# A nanobody against excinuclease ABC subunit C

The target is bacterial excinuclease ABC subunit C, possibly a single domain of it: MYDVYILQSKTSHRYYAGSTQDLANRFDEHNRGESRSTRSGIPWVVVQVEHFETRAEAMAQEKRIKSRGIARYLAGVGKQPG

The starting nanobody (VHH) has this sequence: QVQLQESGGGLVQAGGSLRLSCAASGSFSSIWQMDWDRQAPGKQRELVATITIKGTTNYADSVKGRFTISRDNAKNTVYLQMNSLKPEDTAVYYCNAYQLSSSGRGQEYWGQGTQVTVSS

Modelled complex:
Amino acid sequence: MYDVYILQSKTSHRYYAGSTQDLANRFDEHNRGESRSTRSGIPWVVVQVEHFETRAEAMAQEKRIKSRGIARYLAGVGKQPG
Amino acid sequence: QVQLQESGGGLVQAGGSLRLSCAASGSFSSIWQMDWDRQAPGKQRELVATITIKGTTNYADSVKGRFTISRDNAKNTVYLQMNSLKPEDTAVYYCNAYQLSSSGRGQEYWGQGTQVTVSS
Repeated sequence: MYDVYILQSKTSHRYYAGSTQDLANRFDEHNRGESRSTRSGIPWVVVQVEHFETRAEAMAQEKRIKSRGIARYLAGVGKQPG
Repeated sequence: QVQLQESGGGLVQAGGSLRLSCAASGSFSSIWQMDWDRQAPGKQRELVATITIKGTTNYADSVKGRFTISRDNAKNTVYLQMNSLKPEDTAVYYCNAYQLSSSGRGQEYWGQGTQVTVSS
């Protein structure tokens, strides 16, 4: 199972989106500063998770979220046609 | 459905120590992070310390080396050990928790707060 996740920074309020097979470990990696792209926004909280059976599905969803803009995507959650 | 109860606040002399506790009750299966924030009179609420489900901690620069956050998952409780207290630490301290619901949405819960007063 693959998770697409969205984080929000407690300090900057900016969003980050990613995908992983181990969300608990990946979330802690971000909050330990192990990812350069999220280091400046520590600490992060998880605001949304979506589950997928395959890596390809998760990667496609991650790309879709990023191309729409993460904040715009989150504002539309619950209105998505499917 | 998560309820948070803070305790351990009080009046303490500068240089002293206090230990705050925050017990979480209700449904806990997806609490990913627990934090301590504080708010002094006339000031904005500020983050003090965080601890994740896996035990990763982060601290505000103003408390590093003096405060320690810890978590007892068996008791669903987070602690803040506050040493070398200063008058500047005087504030209401709030516990909060971030939970993922079964639908994958993040939810934030706050306690009612506990007063810490540090006298010189």

The site on the target combines a helical face (L23, A24, F27, D28, N31, R32), a strand running from P43 to V49, and the loop residues K10 and I42. Numbering is sequential along each chain and follows no antibody scheme. Every structure and binding effect described here is a computer prediction, not a measurement. Each mutant is compared with the parent sequence, meaning the best design up to that point.

## The helical face and the neighbouring strand

What do W32M in CDR1 and T56S in CDR2 do?

Result: Computed binding is essentially unchanged, and the parent sequence stays. Binder W32 rests on target L23, A24 and F27, while the flexible methionine trades A24 for V46. Serine at 56 keeps a hydrogen bond to target D28 but gives up threonine's backbone bond to it and the packing on N31 and R32. Both positions appear to tolerate smaller side chains.

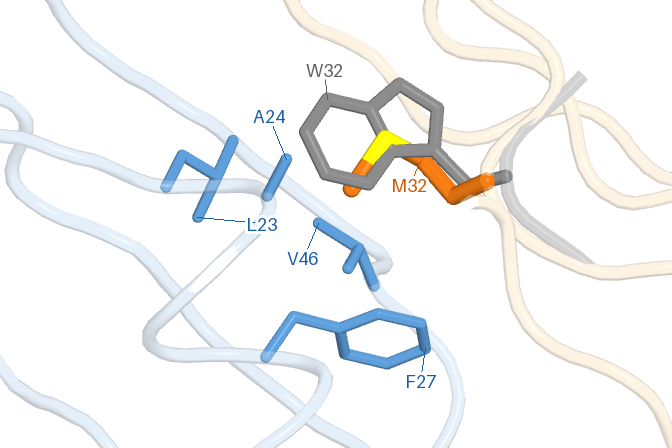
W32M beside target L23, A24, F27 and V46, with the old side chain gray, the new one orange and target residues blue. Only one of the repeated predictions is pictured each time, with dashes for its possible hydrogen bonds; a bond that most other predictions lack is treated as absent in the text.

How does Q33M in CDR1 fare with L100I in CDR3?

Result: This mutant outperforms in silico and becomes the parent sequence, carrying both mutations forward. The contacts do not explain the gain. Methionine, like glutamine, only grazes the target around F27, P43, W44 and V45, and isoleucine covers target V46 and V49 as leucine does. Binder D37 even loses its salt bridge to target K10. A nonpolar residue at 33 may simply suit these largely hydrophobic surroundings.

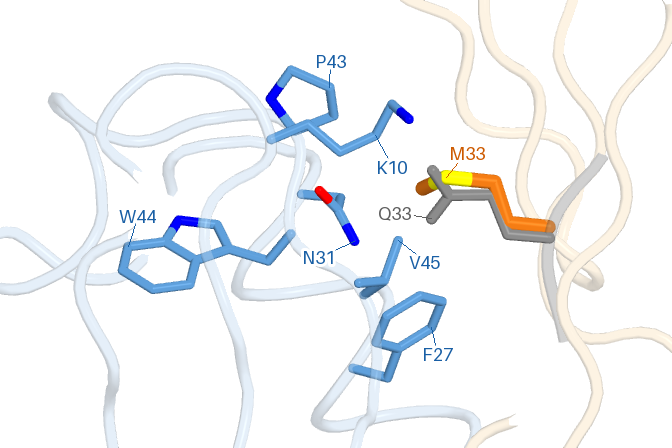
Q33M among target K10, F27, N31, P43, W44 and V45.

What follows from T52D in CDR2 and G104K in CDR3?

Result: Computed binding goes down sharply, so neither is kept. Binder T52 hydrogen-bonds to target D28 and packs against F27 and N31. Aspartate retains only the F27 contact and puts a negative charge beside D28, a likely source of repulsion. Lysine at 104 preserves the backbone bond to target V49 and reaches H51, so it looks less suspect.

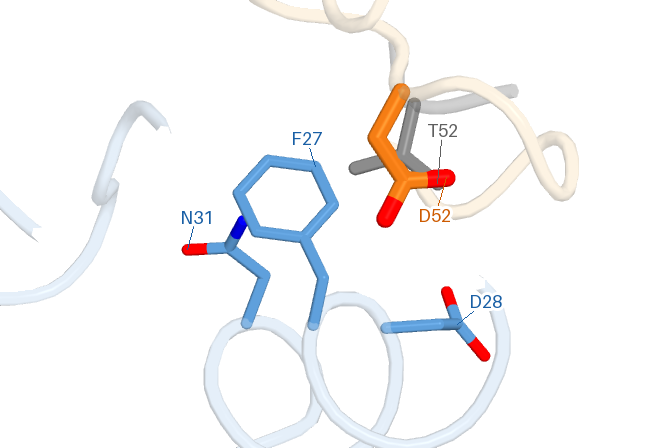
T52D next to target F27, D28 and N31.

What about N96A and the reversion I100L, both in CDR3?

Result: The mutant performs on a par in silico, leaving the parent sequence in place. Binder N96 only brushes target K10, and alanine makes no lasting contact. Leucine at 100 sits on target V46 and V49 just as isoleucine does. This hints that Q33M matters more than L100I in the earlier gain, though neither is tested alone.

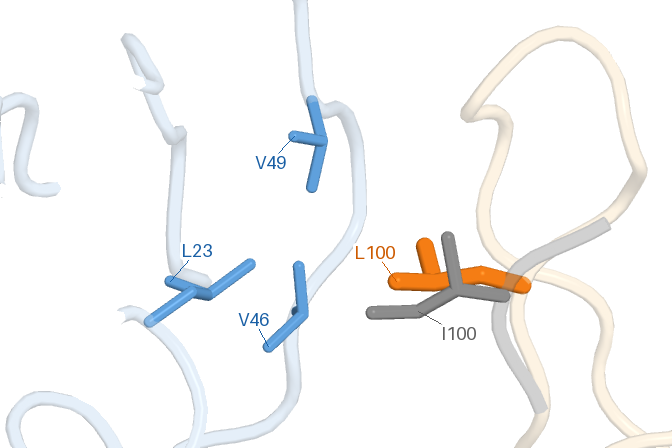
I100L with target L23, V46 and V49.

How do T56H and G104S affect the design?

Result: The pair is predicted to diminish binding greatly and is dropped. Histidine at 56 bonds to the backbone of target N31 and still touches R32, but threonine's hydrogen bond to D28 disappears. Serine at 104 keeps the backbone bond to target V49 and adds packing there. The missing link to D28 is a plausible cause.

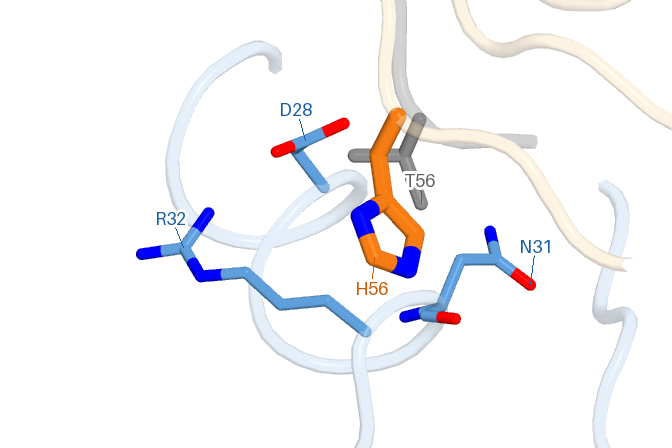
T56H near target D28, N31 and R32.

## The strand edge and the binder's loops

What happens with Y98L and G106P in CDR3?

Result: The mutant is expected to be a weaker binder and is set aside. Leucine at 98 packs on target F27 and V45 but gives up tyrosine's hydrogen bond and packing with K10. Proline at 106 touches target V46 and V47, yet it has no amide hydrogen, and glycine's backbone bond to V47 is lost. That probably loosens the pairing of CDR3 with the strand. Some CDR2 packing on the helix also goes.

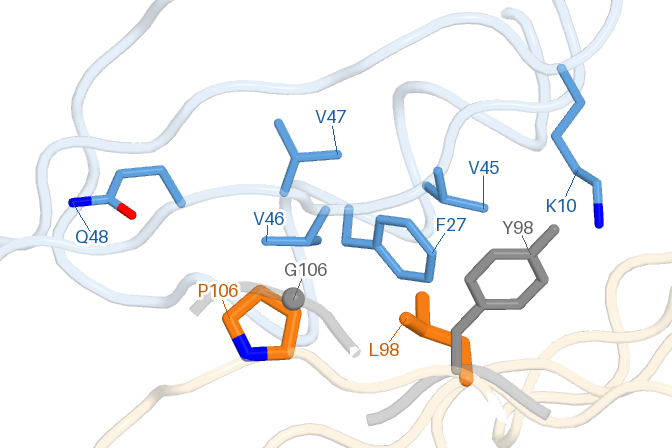
G106P and Y98L with target K10, F27, V45, V46 and V47.

What is the effect of M33I together with K54F in CDR2?

Result: Computed binding goes down, and the parent sequence is retained. Isoleucine at 33 packs against target F27, which methionine only skims. Phenylalanine at 54 lies on target A24 and D28, as lysine does. No lost packing explains the decline, but removing a positive charge near acidic D28 could contribute.

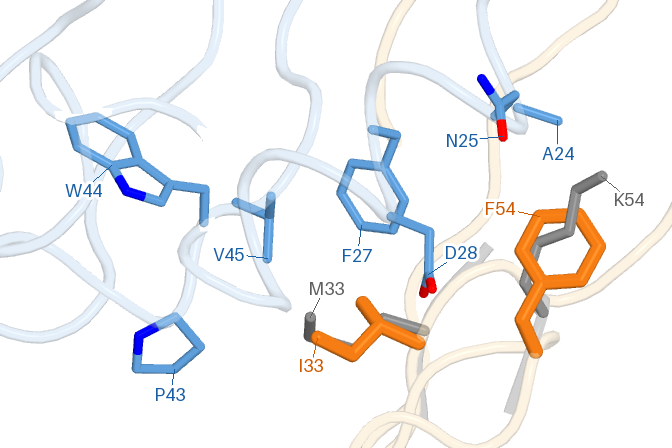
M33I and K54F with target A24, F27, D28 and V45.

How does M33N behave alongside Q107Y in CDR3?

Result: This combination underperforms in silico and goes no further. Asparagine at 33 makes closer contact than methionine, packing on target F27 and V45 and bonding to the W44 backbone. Neither residue at 107 holds a steady contact with the target. The added contacts may fail to repay the cost of burying a polar amide.

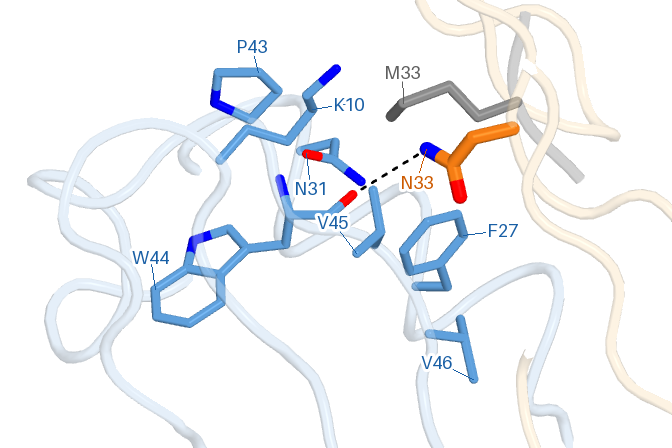
M33N amid target F27, P43, W44 and V45.

What comes of D35Q in CDR1 and G106W?

Result: A much weaker binder is expected, and both mutations are discarded. Neutral glutamine at 35 loses aspartate's salt bridge to target K10. Tryptophan at 106 spreads over target V45, V46 and V47 but forfeits the backbone bond to V47, while binder Y98 loses its packing on K10 and V45. Either mutation could be responsible, and the extra hydrophobic surface does not appear to compensate.

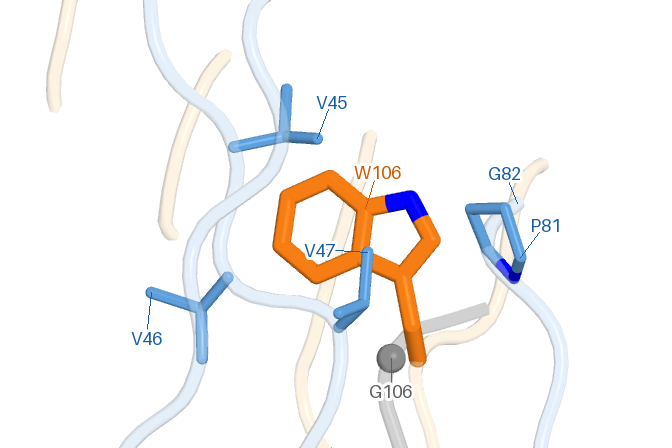
G106W against target V45, V46 and V47.

Where do K54V and N96F leave the design?

Result: They are predicted to diminish binding, so the parent sequence stands. Valine at 54 still touches target D28 but lacks lysine's charge and its contact with A24. Phenylalanine at 96 finds no stable partner, where asparagine grazes target K10. Both mutants that replace binder K54 fall behind, consistent with a useful charge there, although each has a second mutation.

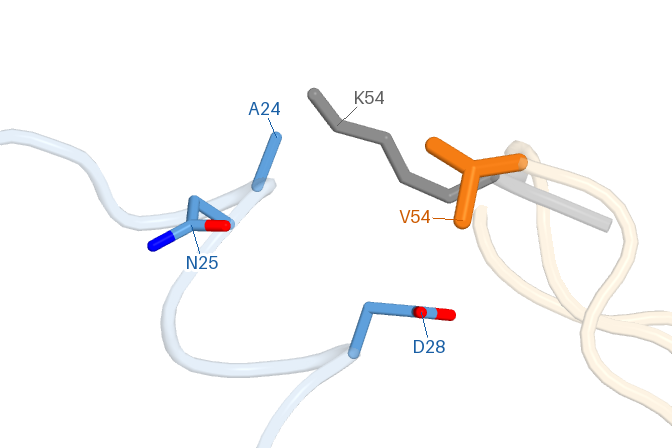
K54V beside target A24, N25 and D28.

What changes with T56A and G104L?

Result: Computed binding holds level, and neither is adopted. Alanine at 56 has no hydroxyl, but it bonds to target D28 through its backbone and still packs on N31 and R32. Leucine at 104 keeps the backbone bond to target V49 and adds packing on V49 and H51. Threonine, serine and alanine at 56 all maintain some bond to D28, unlike the bulkier histidine.

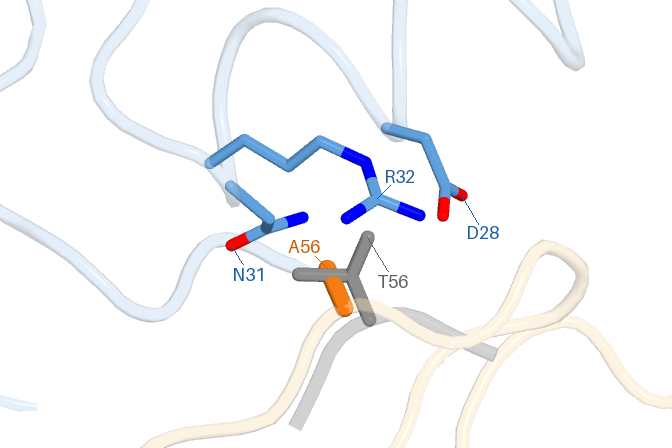
T56A with target D28, N31 and R32.

What do S103D and R105K do in CDR3?

Result: The mutant is expected to bind about as well as the parent sequence, which remains. Serine and aspartate at 103 both merely brush target V49. Arginine at 105 skims target V47 and Q48, and lysine only V47. These side chains seem peripheral enough to vary.

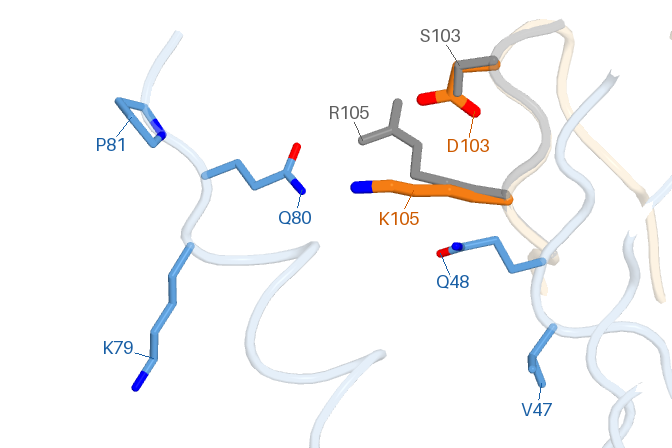
R105K and S103D near target V47, Q48, K79 and Q80.

## The surface around target K10, F27 and V45

How does the aromatic pair W32Y and Y98W fare?

Result: No real change in binding is predicted, and the pair is not kept. Tyrosine at 32 covers target L23, A24 and F27 just as tryptophan does. Tryptophan at 98 exchanges tyrosine's contacts with target K10 for packing on V47 while staying on V45. The hydrogen bond from position 98 to K10 thus looks dispensable.

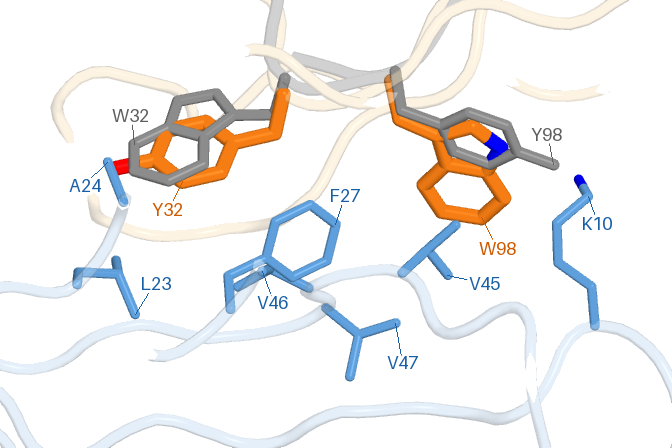
W32Y and Y98W with target K10, L23, A24, F27, V45 and V47.

What is the outcome of T52S with Y98K?

Result: The mutant underperforms in silico and is not carried forward. Serine at 52 keeps the hydrogen bond to target D28 but, lacking threonine's methyl group, loses the packing on F27 and N31. Lysine at 98 still touches target V45, yet replaces the bond to K10 with a nearby like charge. Both effects could contribute.

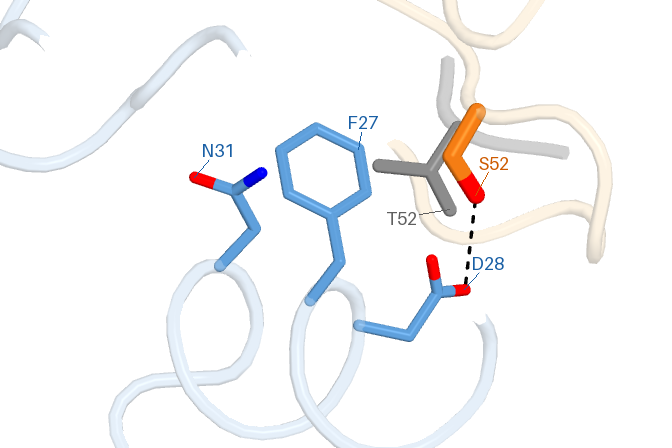
T52S near target F27, D28 and N31.

What do M33D and G104A bring?

Result: Computed binding goes down steeply, and the parent sequence stays. Aspartate at 33 presses a charge against hydrophobic target F27 and V45, which is probably costly. Alanine at 104 only grazes target Q48, and the backbone bond to V49 is gone. Since even leucine at 104 keeps that bond, alanine's size is an unlikely explanation. Target K10 also switches its hydrogen bond from binder Y98 to N96.

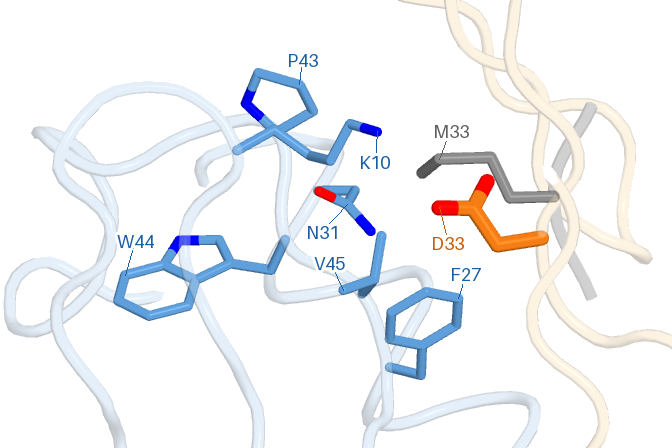
M33D among target K10, F27, P43, W44 and V45.

How does Y98F work with G104L?

Result: This mutant matches the parent sequence in silico and does not replace it. Phenylalanine at 98 keeps the packing on target K10 and V45 without tyrosine's hydrogen bond, and binder E108 gains a salt bridge to K10. Leucine at 104 again holds the backbone bond to target V49 and packs on V49 and H51, with no net benefit.

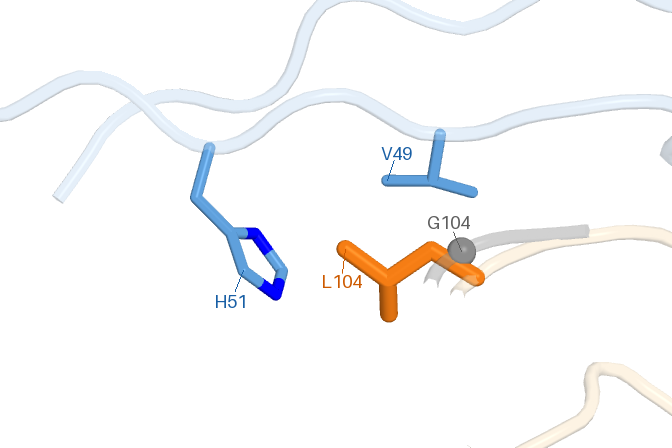
G104L beside target V49 and H51.

What happens when W32Y is paired with Y98H?

Result: The pair is predicted to boost binding, and this mutant becomes the parent sequence. Tyrosine at 32 leaves target L23 and A24, packs on F27 and V46, and hydrogen-bonds to the V46 backbone. Histidine at 98 keeps V45 but drops the contacts with K10, while binder M33 settles onto target F27. The W32Y and Y98W mutant differs only at 98, so histidine is favored over tryptophan in this setting. Its smaller ring may let CDR1 sit closer to the strand.

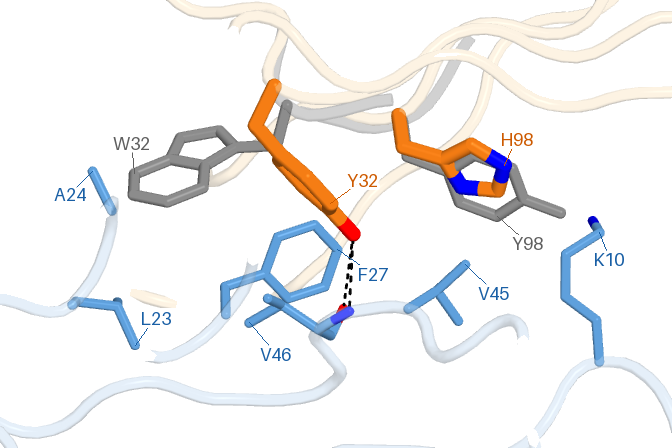
W32Y and Y98H with target K10, L23, A24, F27, V45 and V46.

What do Y32M and T56S do in this background?

Result: Computed binding stays about the same, so the parent sequence is kept. Methionine at 32 loses the hydrogen bond to target V46 but packs on L23, F27 and V46. Serine at 56 holds target D28 while releasing N31 and R32, and binder H98 gains a hydrogen bond to K10. Tyrosine's bond to the strand therefore seems replaceable.

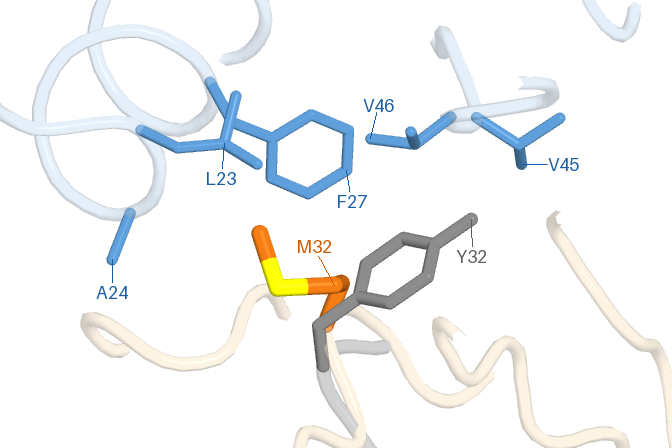
Y32M against target L23, F27, V45 and V46.

## What the target wants from a binder

The best design overall carries W32Y, Q33M, Y98H and L100I, and it outperforms the start in silico with a confidently modelled interface: QVQLQESGGGLVQAGGSLRLSCAASGSFSSIYMMDWDRQAPGKQRELVATITIKGTTNYADSVKGRFTISRDNAKNTVYLQMNSLKPEDTAVYYCNAHQISSSGRGQEYWGQGTQVTVSS

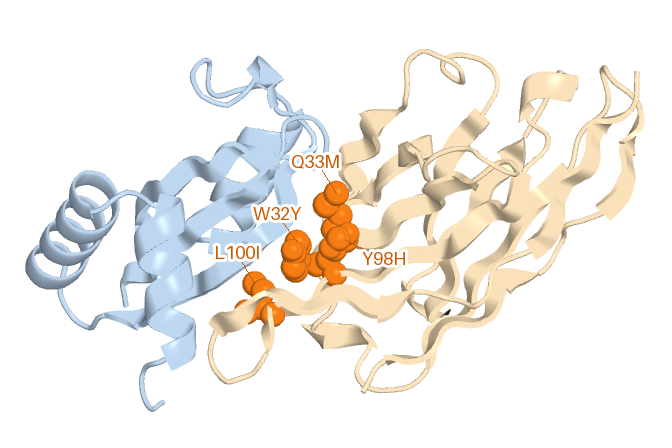
The whole final complex, with the target pale blue, the binder pale orange and side chains that differ from the start as orange spheres.

The predictions favor hydrophobic cover for target F27, V45, V46 and V49. On the binder, that means tyrosine or methionine at 32, methionine at 33, and isoleucine or leucine at 100. A ring suits position 98, with histidine in the best combination. CDR3 pairs with the target strand through backbone bonds at 104 and 106, where glycine serves well and 104 also accepts leucine.

Around target D28, they favor threonine at binder 52, lysine at 54 and a small residue at 56. Binder D35 supplies the salt bridge to target K10, while L47, T50 and N58 maintain contacts around target I42 and P43.

Because the mutations come in pairs, individual blame remains an inference. The predictions argue against like charges beside target D28 or K10, asparagine or aspartate at binder 33, histidine at 56, and proline or tryptophan at 106. Added packing does not appear to make up for a broken backbone bond to the strand.